# Design review: a minibinder against a Selenomonas DUF4314 protein

The target is a DUF4314 domain-containing protein from Selenomonas, and the sequence shown may be just one domain of it.

Target sequence: MKFLSREHIKILRKKYLAGTVVELISMEDTQAPPAGTLGMVWGVDGAGSILVCWRNGFFLSLIPEVDEFRIMKSVNKKSSHQQ

Starting binder, 94 residues: SEEEERRERLAMLIRRIVKRYVFQILRLVYPDPEEAKRQFLKIANKSPALAVQGAKKNVAERYGEISEEAKKRIEELLKEMEEEIEEVKKKESQ

Structure prediction before any mutation:
Amino acid sequence: MKFLSREHIKILRKKYLAGTVVELISMEDTQAPPAGTLGMVWGVDGAGSILVCWRNGFFLSLIPEVDEFRIMKSVNKKSSHQQ
Amino acid sequence: SEEEERRERLAMLIRRIVKRYVFQILRLVYPDPEEAKRQFLKIANKSPALAVQGAKKNVAERYGEISEEAKKRIEELLKEMEEEIEEVKKKESQ
Repeated sequence: MKFLSREHIKILRKKYLAGTVVELISMEDTQAPPAGTLGMVWGVDGAGSILVCWRNGFFLSLIPEVDEFRIMKSVNKKSSHQQ
Repeated sequence: SEEEERRERLAMLIRRIVKRYVFQILRLVYPDPEEAKRQFLKIANKSPALAVQGAKKNVAERYGEISEEAKKRIEELLKEMEEEIEEVKKKESQ
């Protein structure tokens, strides 16, 4: 089950940069938006939750090892780090 | 262990619940969505207790600027948050 080390959080932060677009596939939460909803990643918190603002303006974080979702559009990490 | 995994899942769910309500509260405190986002991100990485404290501080600091309808909704949101957290805790203690 999920437990996140600092190394795992670093990996998540590199994978889910602010501006990343994700699509929800499924989530067990009464407040979940419909499957297929797109959202923008605002960051990854210190506990490994992916902070997402969904296109209808609602905020609902993703828990990577529990929720099902996919990246639709990534941010180019190498360009942002070189400068 | 299964017990530790349940405890960790509970902590993750509480963090998700708290952030959902904290953002809703900040949207009522700051009508400008970009300002609500900025204020939310200042407290989003904090523990659940500190994030709730941060939201309440924002409400207190801007109390006179918040409409009576929004104040009522903020009170409802805080109550709903605590009820949802208690329900999740009860499921874990069973």

The site spreads across strands and loops of the target. It combines aromatic side chains (W42, F59), other nonpolar ones (M27, L51, L60, I63) and acids (D29, D45, D67). The starting binder meets it with helix 1, helix 2 and the loop that follows.

All structures and outcomes here are computed, so calling a binder better or poorer describes its predicted interface and rests on no experiment. Each candidate is made from the baseline, the best design up to that point, and compared with it. Mutations are always in the binder.

## Helix 2 and the middle of helix 1

The first candidate carries E35K, in helix 2, where the glutamate makes no lasting contact with the target. It is a better predicted binder and becomes the baseline. The lysine does not engage the target either, so contacts cannot explain the gain. The charge reversal might act at a distance on this acidic site, or within the binder itself.

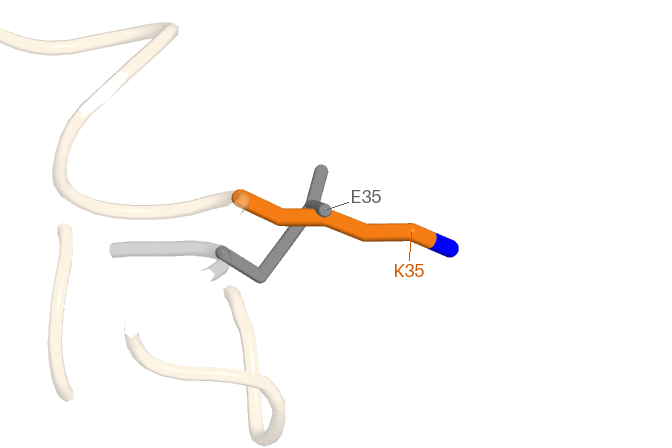
E35K, with no target residue near enough to draw; close-ups show the old side chain in gray, the new one in orange and target residues in blue. Dashes in these pictures mark polar contacts in a single prediction; some don't hold up in repeat predictions, and the text doesn't count them.

Next, R20S in helix 1 is paired with L41K in helix 2. In the baseline, the arginine rests against target Q31 and F58, and the leucine against target W42. Predicted affinity decreases sharply, and the pair is dropped. The model no longer places the binder reliably. Serine may be too short to fill in for arginine, and lysine brings a charge to a nonpolar contact, but either mutation could be responsible.

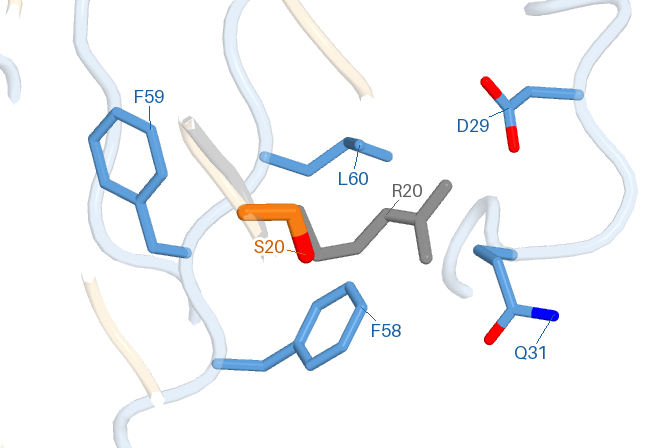
R20S, with the candidate laid onto the baseline's pose, beside target D29, Q31, F58, F59 and L60.

K19N replaces a helix 1 lysine that forms a salt bridge with target D45 and lies against target L51 and F59. The modelled interaction gets stronger, and N19 joins K35 in the baseline. The asparagine only grazes those residues, while binder R15 takes over the salt bridge with D45. Binder M12 also reaches target S49, and binder N45 gains a hydrogen bond to target R13. A shorter, neutral side chain may let the neighbors settle better while removing a charge from beside nonpolar groups.

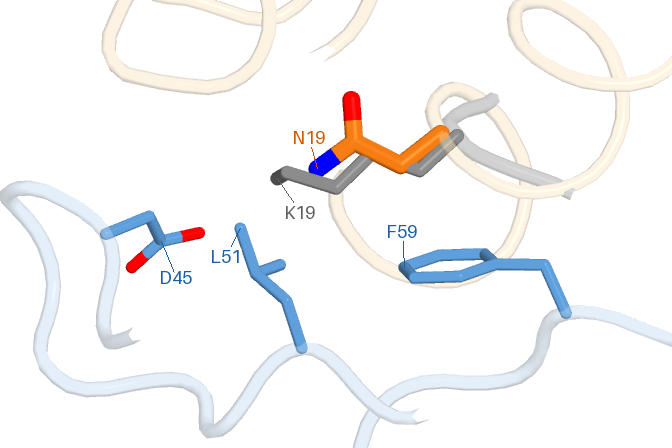
K19N with target D45, L51 and F59.

## Along helix 1 and across to target W42

E4T alters a glutamate near the start of helix 1 that has no consistent partner on the target. Predicted affinity is essentially unchanged, so the baseline stays. Threonine finds no partner either, as might be expected outside the interface.

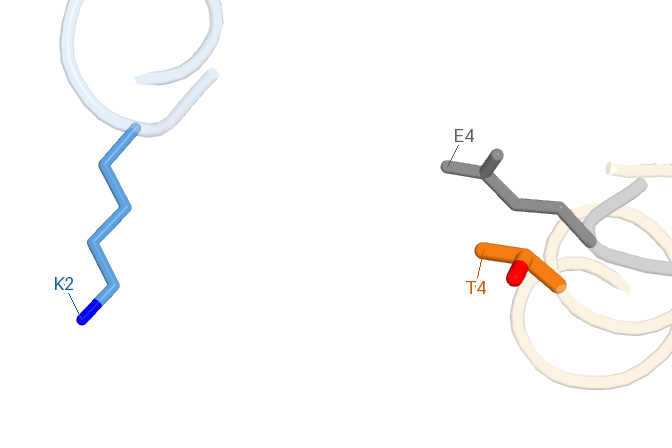
E4T with target K2.

R16K changes a heavily engaged residue of helix 1. The arginine forms salt bridges with target D29 and D67, donates a hydrogen bond to the backbone of target S61, and nestles against target M27, L60 and I63. The mutation is predicted to be severely damaging and is discarded. Lysine retains both salt bridges but loses the backbone hydrogen bond and the contact with I63, and binder M12 slips away from target S49. Positive charge alone appears insufficient: arginine's broad, flat guanidinium group can serve several partners in a way that lysine's amine cannot easily match.

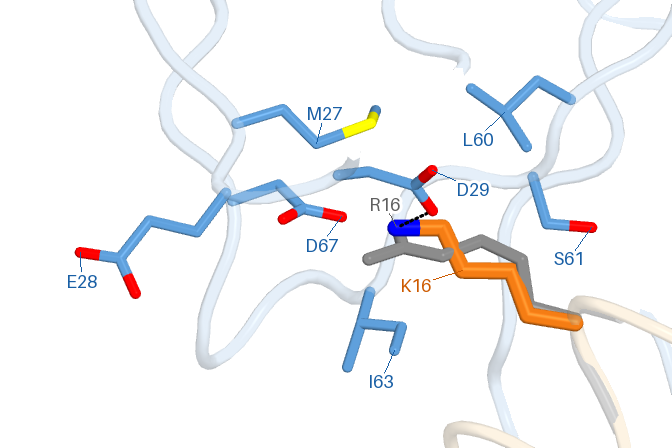
R16K with target M27, E28, D29, L60, S61, I63 and D67.

Another candidate combines E5D, at a helix 1 position without persistent target contacts, and L41M, at the leucine touching target W42. The pair is predicted to be tolerated but brings no gain and is not kept. The aspartate stays clear of the target, while the methionine keeps W42 and extends to target L51. A flexible nonpolar side chain seems an adequate substitute here, although the added contact yields no evident benefit.

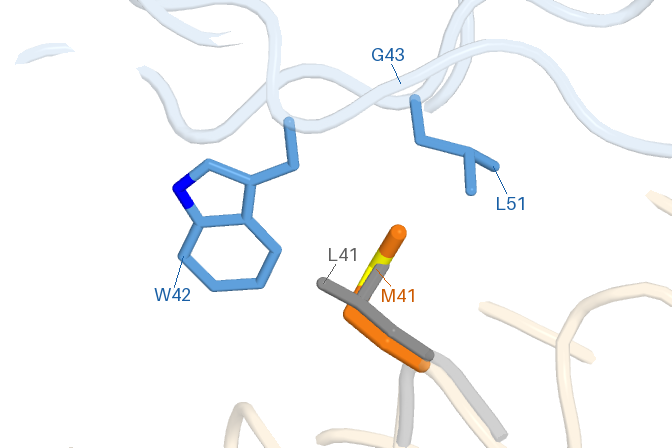
L41M with target W42, G43 and L51.

E5I puts a branched hydrophobic residue in place of that same unengaged glutamate. The modelled interaction is about as strong as before, and E5 remains. Isoleucine makes no lasting target contact. Elsewhere, binder E84 comes close to the like-charged target D29, with no apparent net cost.

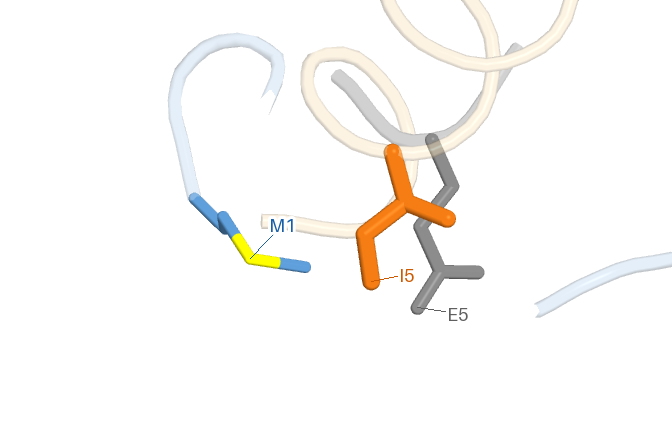
E5I with target M1.

R16Y exchanges the arginine that links target D29, D67 and the S61 backbone for an aromatic residue. This candidate is a far poorer predicted binder and is set aside. No dependable bound arrangement emerges, so there are no new contacts to read. Tyrosine cannot form the salt bridges, and its rigid ring probably fits badly where a long, flexible side chain lay.

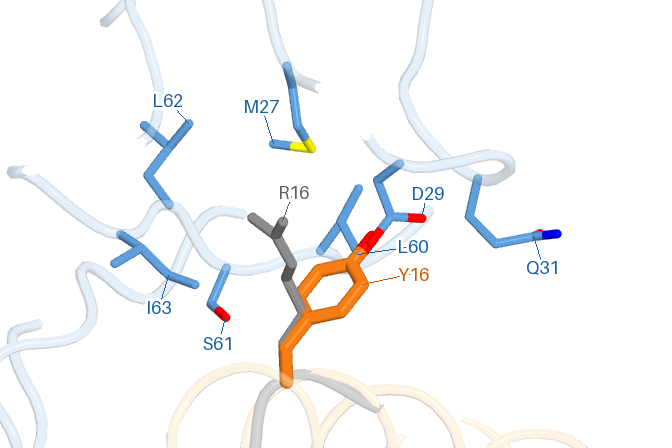
R16Y, with the candidate laid onto the baseline's pose, beside target M27, D29, Q31, L60, S61, L62 and I63.

E8K and R15I arrive together in helix 1. The glutamate touches target M1, while the arginine pairs with target D45 and leans on target A47. Predicted affinity holds roughly level, and neither is adopted. The lysine contacts target F3, and the isoleucine merely brushes target D45, A47 and S49. Binder N45 also loses its contacts with target R13, D45 and G46. These polar interactions may be dispensable, or one mutation may be compensating for the other.

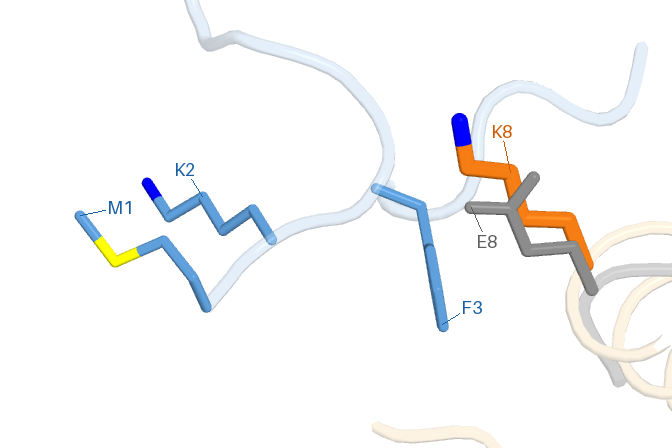
E8K with target M1, K2 and F3.

## Helix 2 at the aromatic patch

A44L enlarges a helix 2 alanine that is only just in reach of target D45 and L51. The change is computed to be highly unfavorable, and alanine stays. Leucine does settle against L51, but binder M12 loses target S49, binder L41 loses target W42, and binder N45 loses target D45. The larger side chain likely acts as a wedge, making a local contact while holding the surrounding surfaces apart.

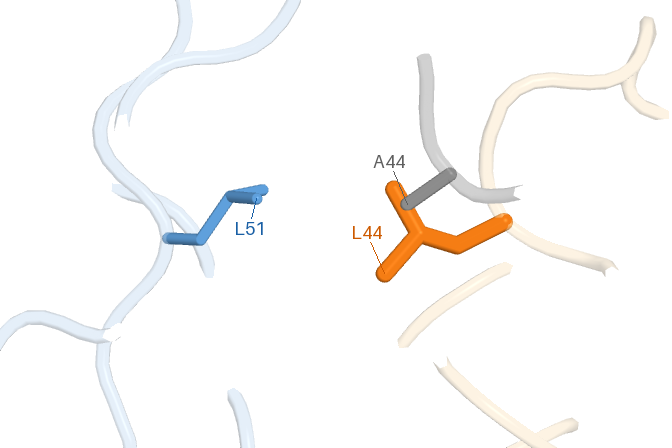
A44L with target L51.

F40W replaces the helix 2 phenylalanine that sits against target W42 and F59. The modelled interaction gets much weaker, so the baseline stands. Tryptophan keeps both aromatic partners and adds target L51, yet binder L41 parts from W42 and binder M12 from target S49. The resemblance to A44L suggests that this face has little room for extra bulk.

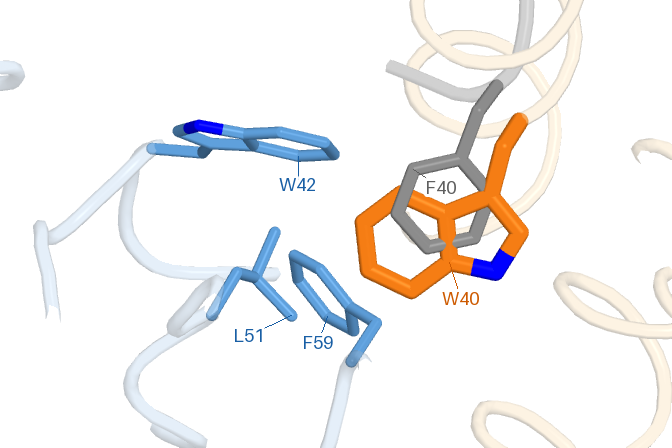
F40W with target W42, L51 and F59.

F40E puts an acid in place of the same ring between target W42 and F59. Predicted affinity decreases steeply, and the mutation is not retained. Glutamate contacts only F59. Binder F23 also loses W42, binder M12 loses target S49, and binder N45 loses its hydrogen bond to target R13. New contacts, from binder R20 to target D29 and L60 and from binder Q24 to target Q31, do not compensate. Taken with F40W, this suggests that position 40 needs both the nonpolar character and the size of phenylalanine.

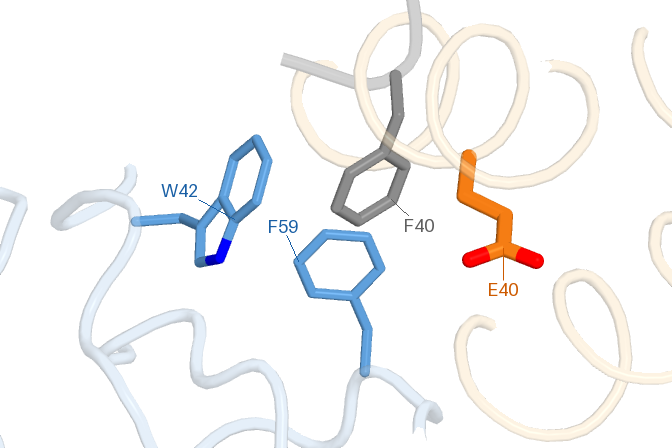
F40E with target W42 and F59.

## The target-facing side of helix 1

E5F, at the glutamate with no regular target partner, is combined with R16D, at the arginine bridging target D29 and D67. The result is a much poorer predicted binder and is abandoned. The model cannot settle on a placement for it. R16D is the likelier cause, since it would set an acid among acids and other replacements at 16 fare badly, whereas those at 5 make little difference. This pair does not isolate it, however.

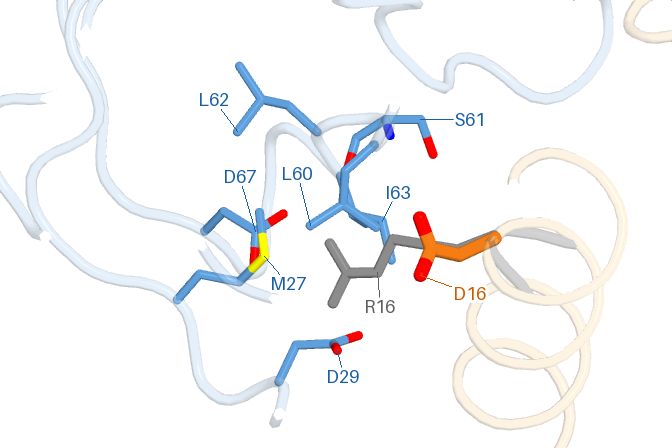
R16D, with the candidate laid onto the baseline's pose, beside target M27, D29, L60, S61, L62, I63 and D67.

F23V shrinks the helix 1 phenylalanine that contacts target W42 and F59. It is predicted to be tolerated, with no advantage to carry forward. Valine holds on to F59 alone, and binder L41 also loses W42. Meanwhile, binder F40 reaches target L51 and binder R27 forms a hydrogen bond to the backbone of target G57. These adjustments may offset the missing ring.

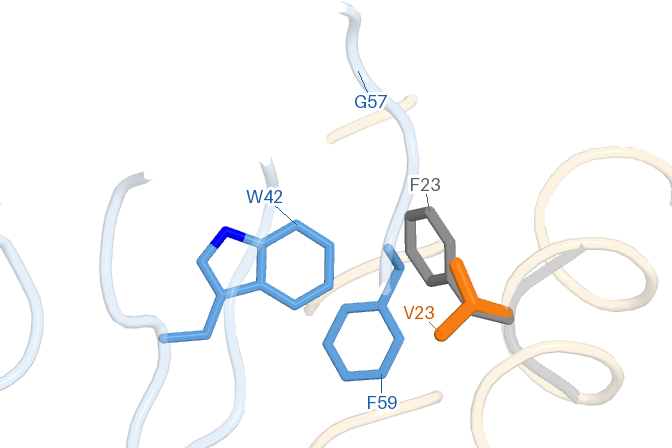
F23V with target W42, G57 and F59.

R15Q and R20L together remove the arginine paired with target D45 and the one lying against target Q31 and F58. The combination is computed to be strongly unfavorable, and both arginines stay. Glutamine keeps target A47 without the salt bridge, and leucine keeps only F58. Binder E84 gains a hydrogen bond to Q31, while binder M12 loses target S49. Suspicion falls on position 20, because the R15I candidate also lacks the salt bridge yet holds level, and the R20S candidate also fares badly. None of these mutations is tested alone, so that remains an inference.

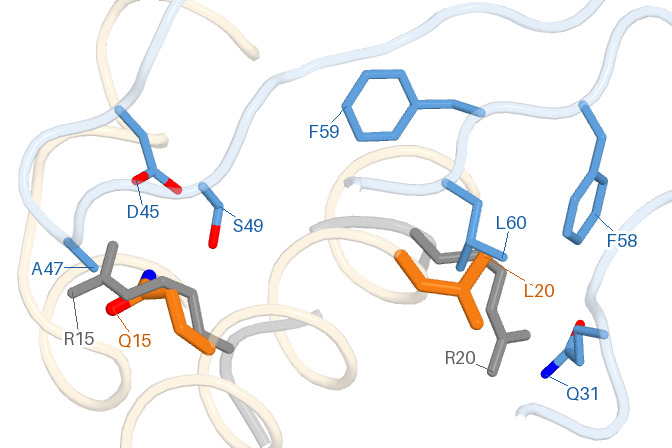
R20L and R15Q with target Q31, D45, A47, S49, F58, F59 and L60.

E8N and M12Y change neighboring turns of helix 1. The glutamate touches target M1, and the methionine lies against target A47, S49 and I63. The pair is predicted to be advantageous, and both enter the baseline. Asparagine forms a hydrogen bond to the M1 backbone and contacts M1 and target F3. Tyrosine keeps A47 and I63, adds M1 and F3, and hydrogen-bonds to the backbones of target L4 and A47. Binder E5 and R9 now meet M1 too, E5 through a backbone-to-backbone hydrogen bond, although binder N45 loses target D45. The gain plausibly comes from drawing the target's N-terminus into the interface, but the credit cannot be divided between the mutations.

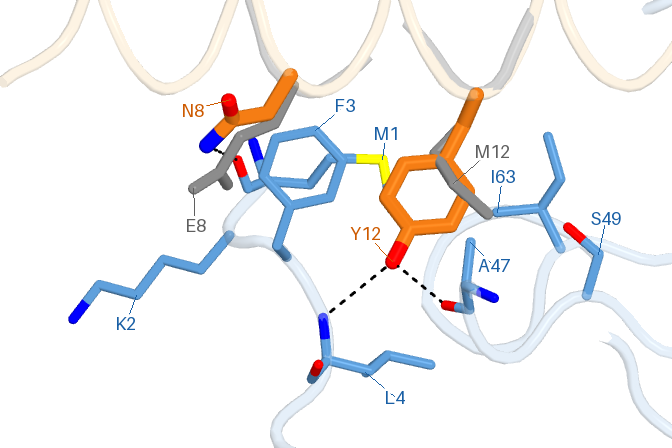
M12Y and E8N with target M1, K2, F3, L4, A47, S49 and I63.

F23Y adds a hydroxyl to the ring beside target W42 and F59, and comes with G64S, at a helix 3 glycine that stays clear of the target. Predicted affinity shows no real change, so neither is kept. Tyrosine preserves both aromatic contacts, and serine makes no lasting one. Like F23V, this suggests some latitude at position 23.

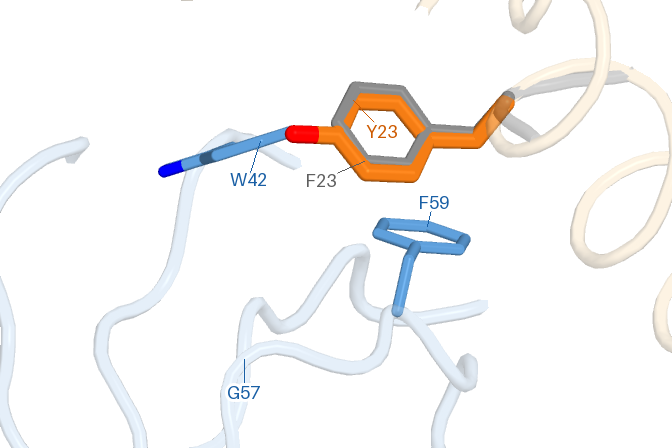
F23Y with target W42, G57 and F59.

## The whole interface

The best design carries E8N, M12Y, K19N and E35K. It is a far better predicted binder than the starting design, and its interface is modelled with confidence.

Final binder sequence: SEEEERRNRLAYLIRRIVNRYVFQILRLVYPDPEKAKRQFLKIANKSPALAVQGAKKNVAERYGEISEEAKKRIEELLKEMEEEIEEVKKKESQ

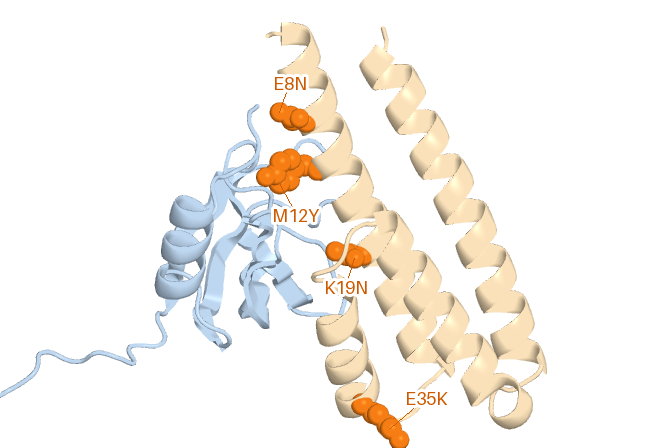
The final complex, with the target in pale blue, the binder in pale orange and side chains that differ from the start as orange spheres.

## What this target wants from a binder

The predictions favor arginine at binder position 16, where it joins target D29, D67 and the S61 backbone. Even lysine is a poor substitute. Binder R20, beside target Q31, is also worth keeping, though the evidence comes only from paired mutations. Binder R15 pairs with target D45 but appears more replaceable.

At target W42 and F59, the predictions favor a closely fitted nonpolar surface, with phenylalanine at binder position 40 and a small alanine nearby at 44. Binder position 41 accepts leucine or methionine, and 23 accepts phenylalanine, tyrosine or valine. Extra bulk at 40 or 44 and an acid at 40 are the changes to avoid.

The predictions also favor binder N8 and Y12 together, whose side chains offer both packing and hydrogen bonds to the backbone of the target's N-terminal segment. Short, neutral asparagine is preferred over lysine at binder position 19, and lysine over glutamate at 35, the latter for reasons the contacts do not reveal. Across this site, an added contact is no guarantee of higher predicted affinity, particularly when the new side chain displaces its neighbors.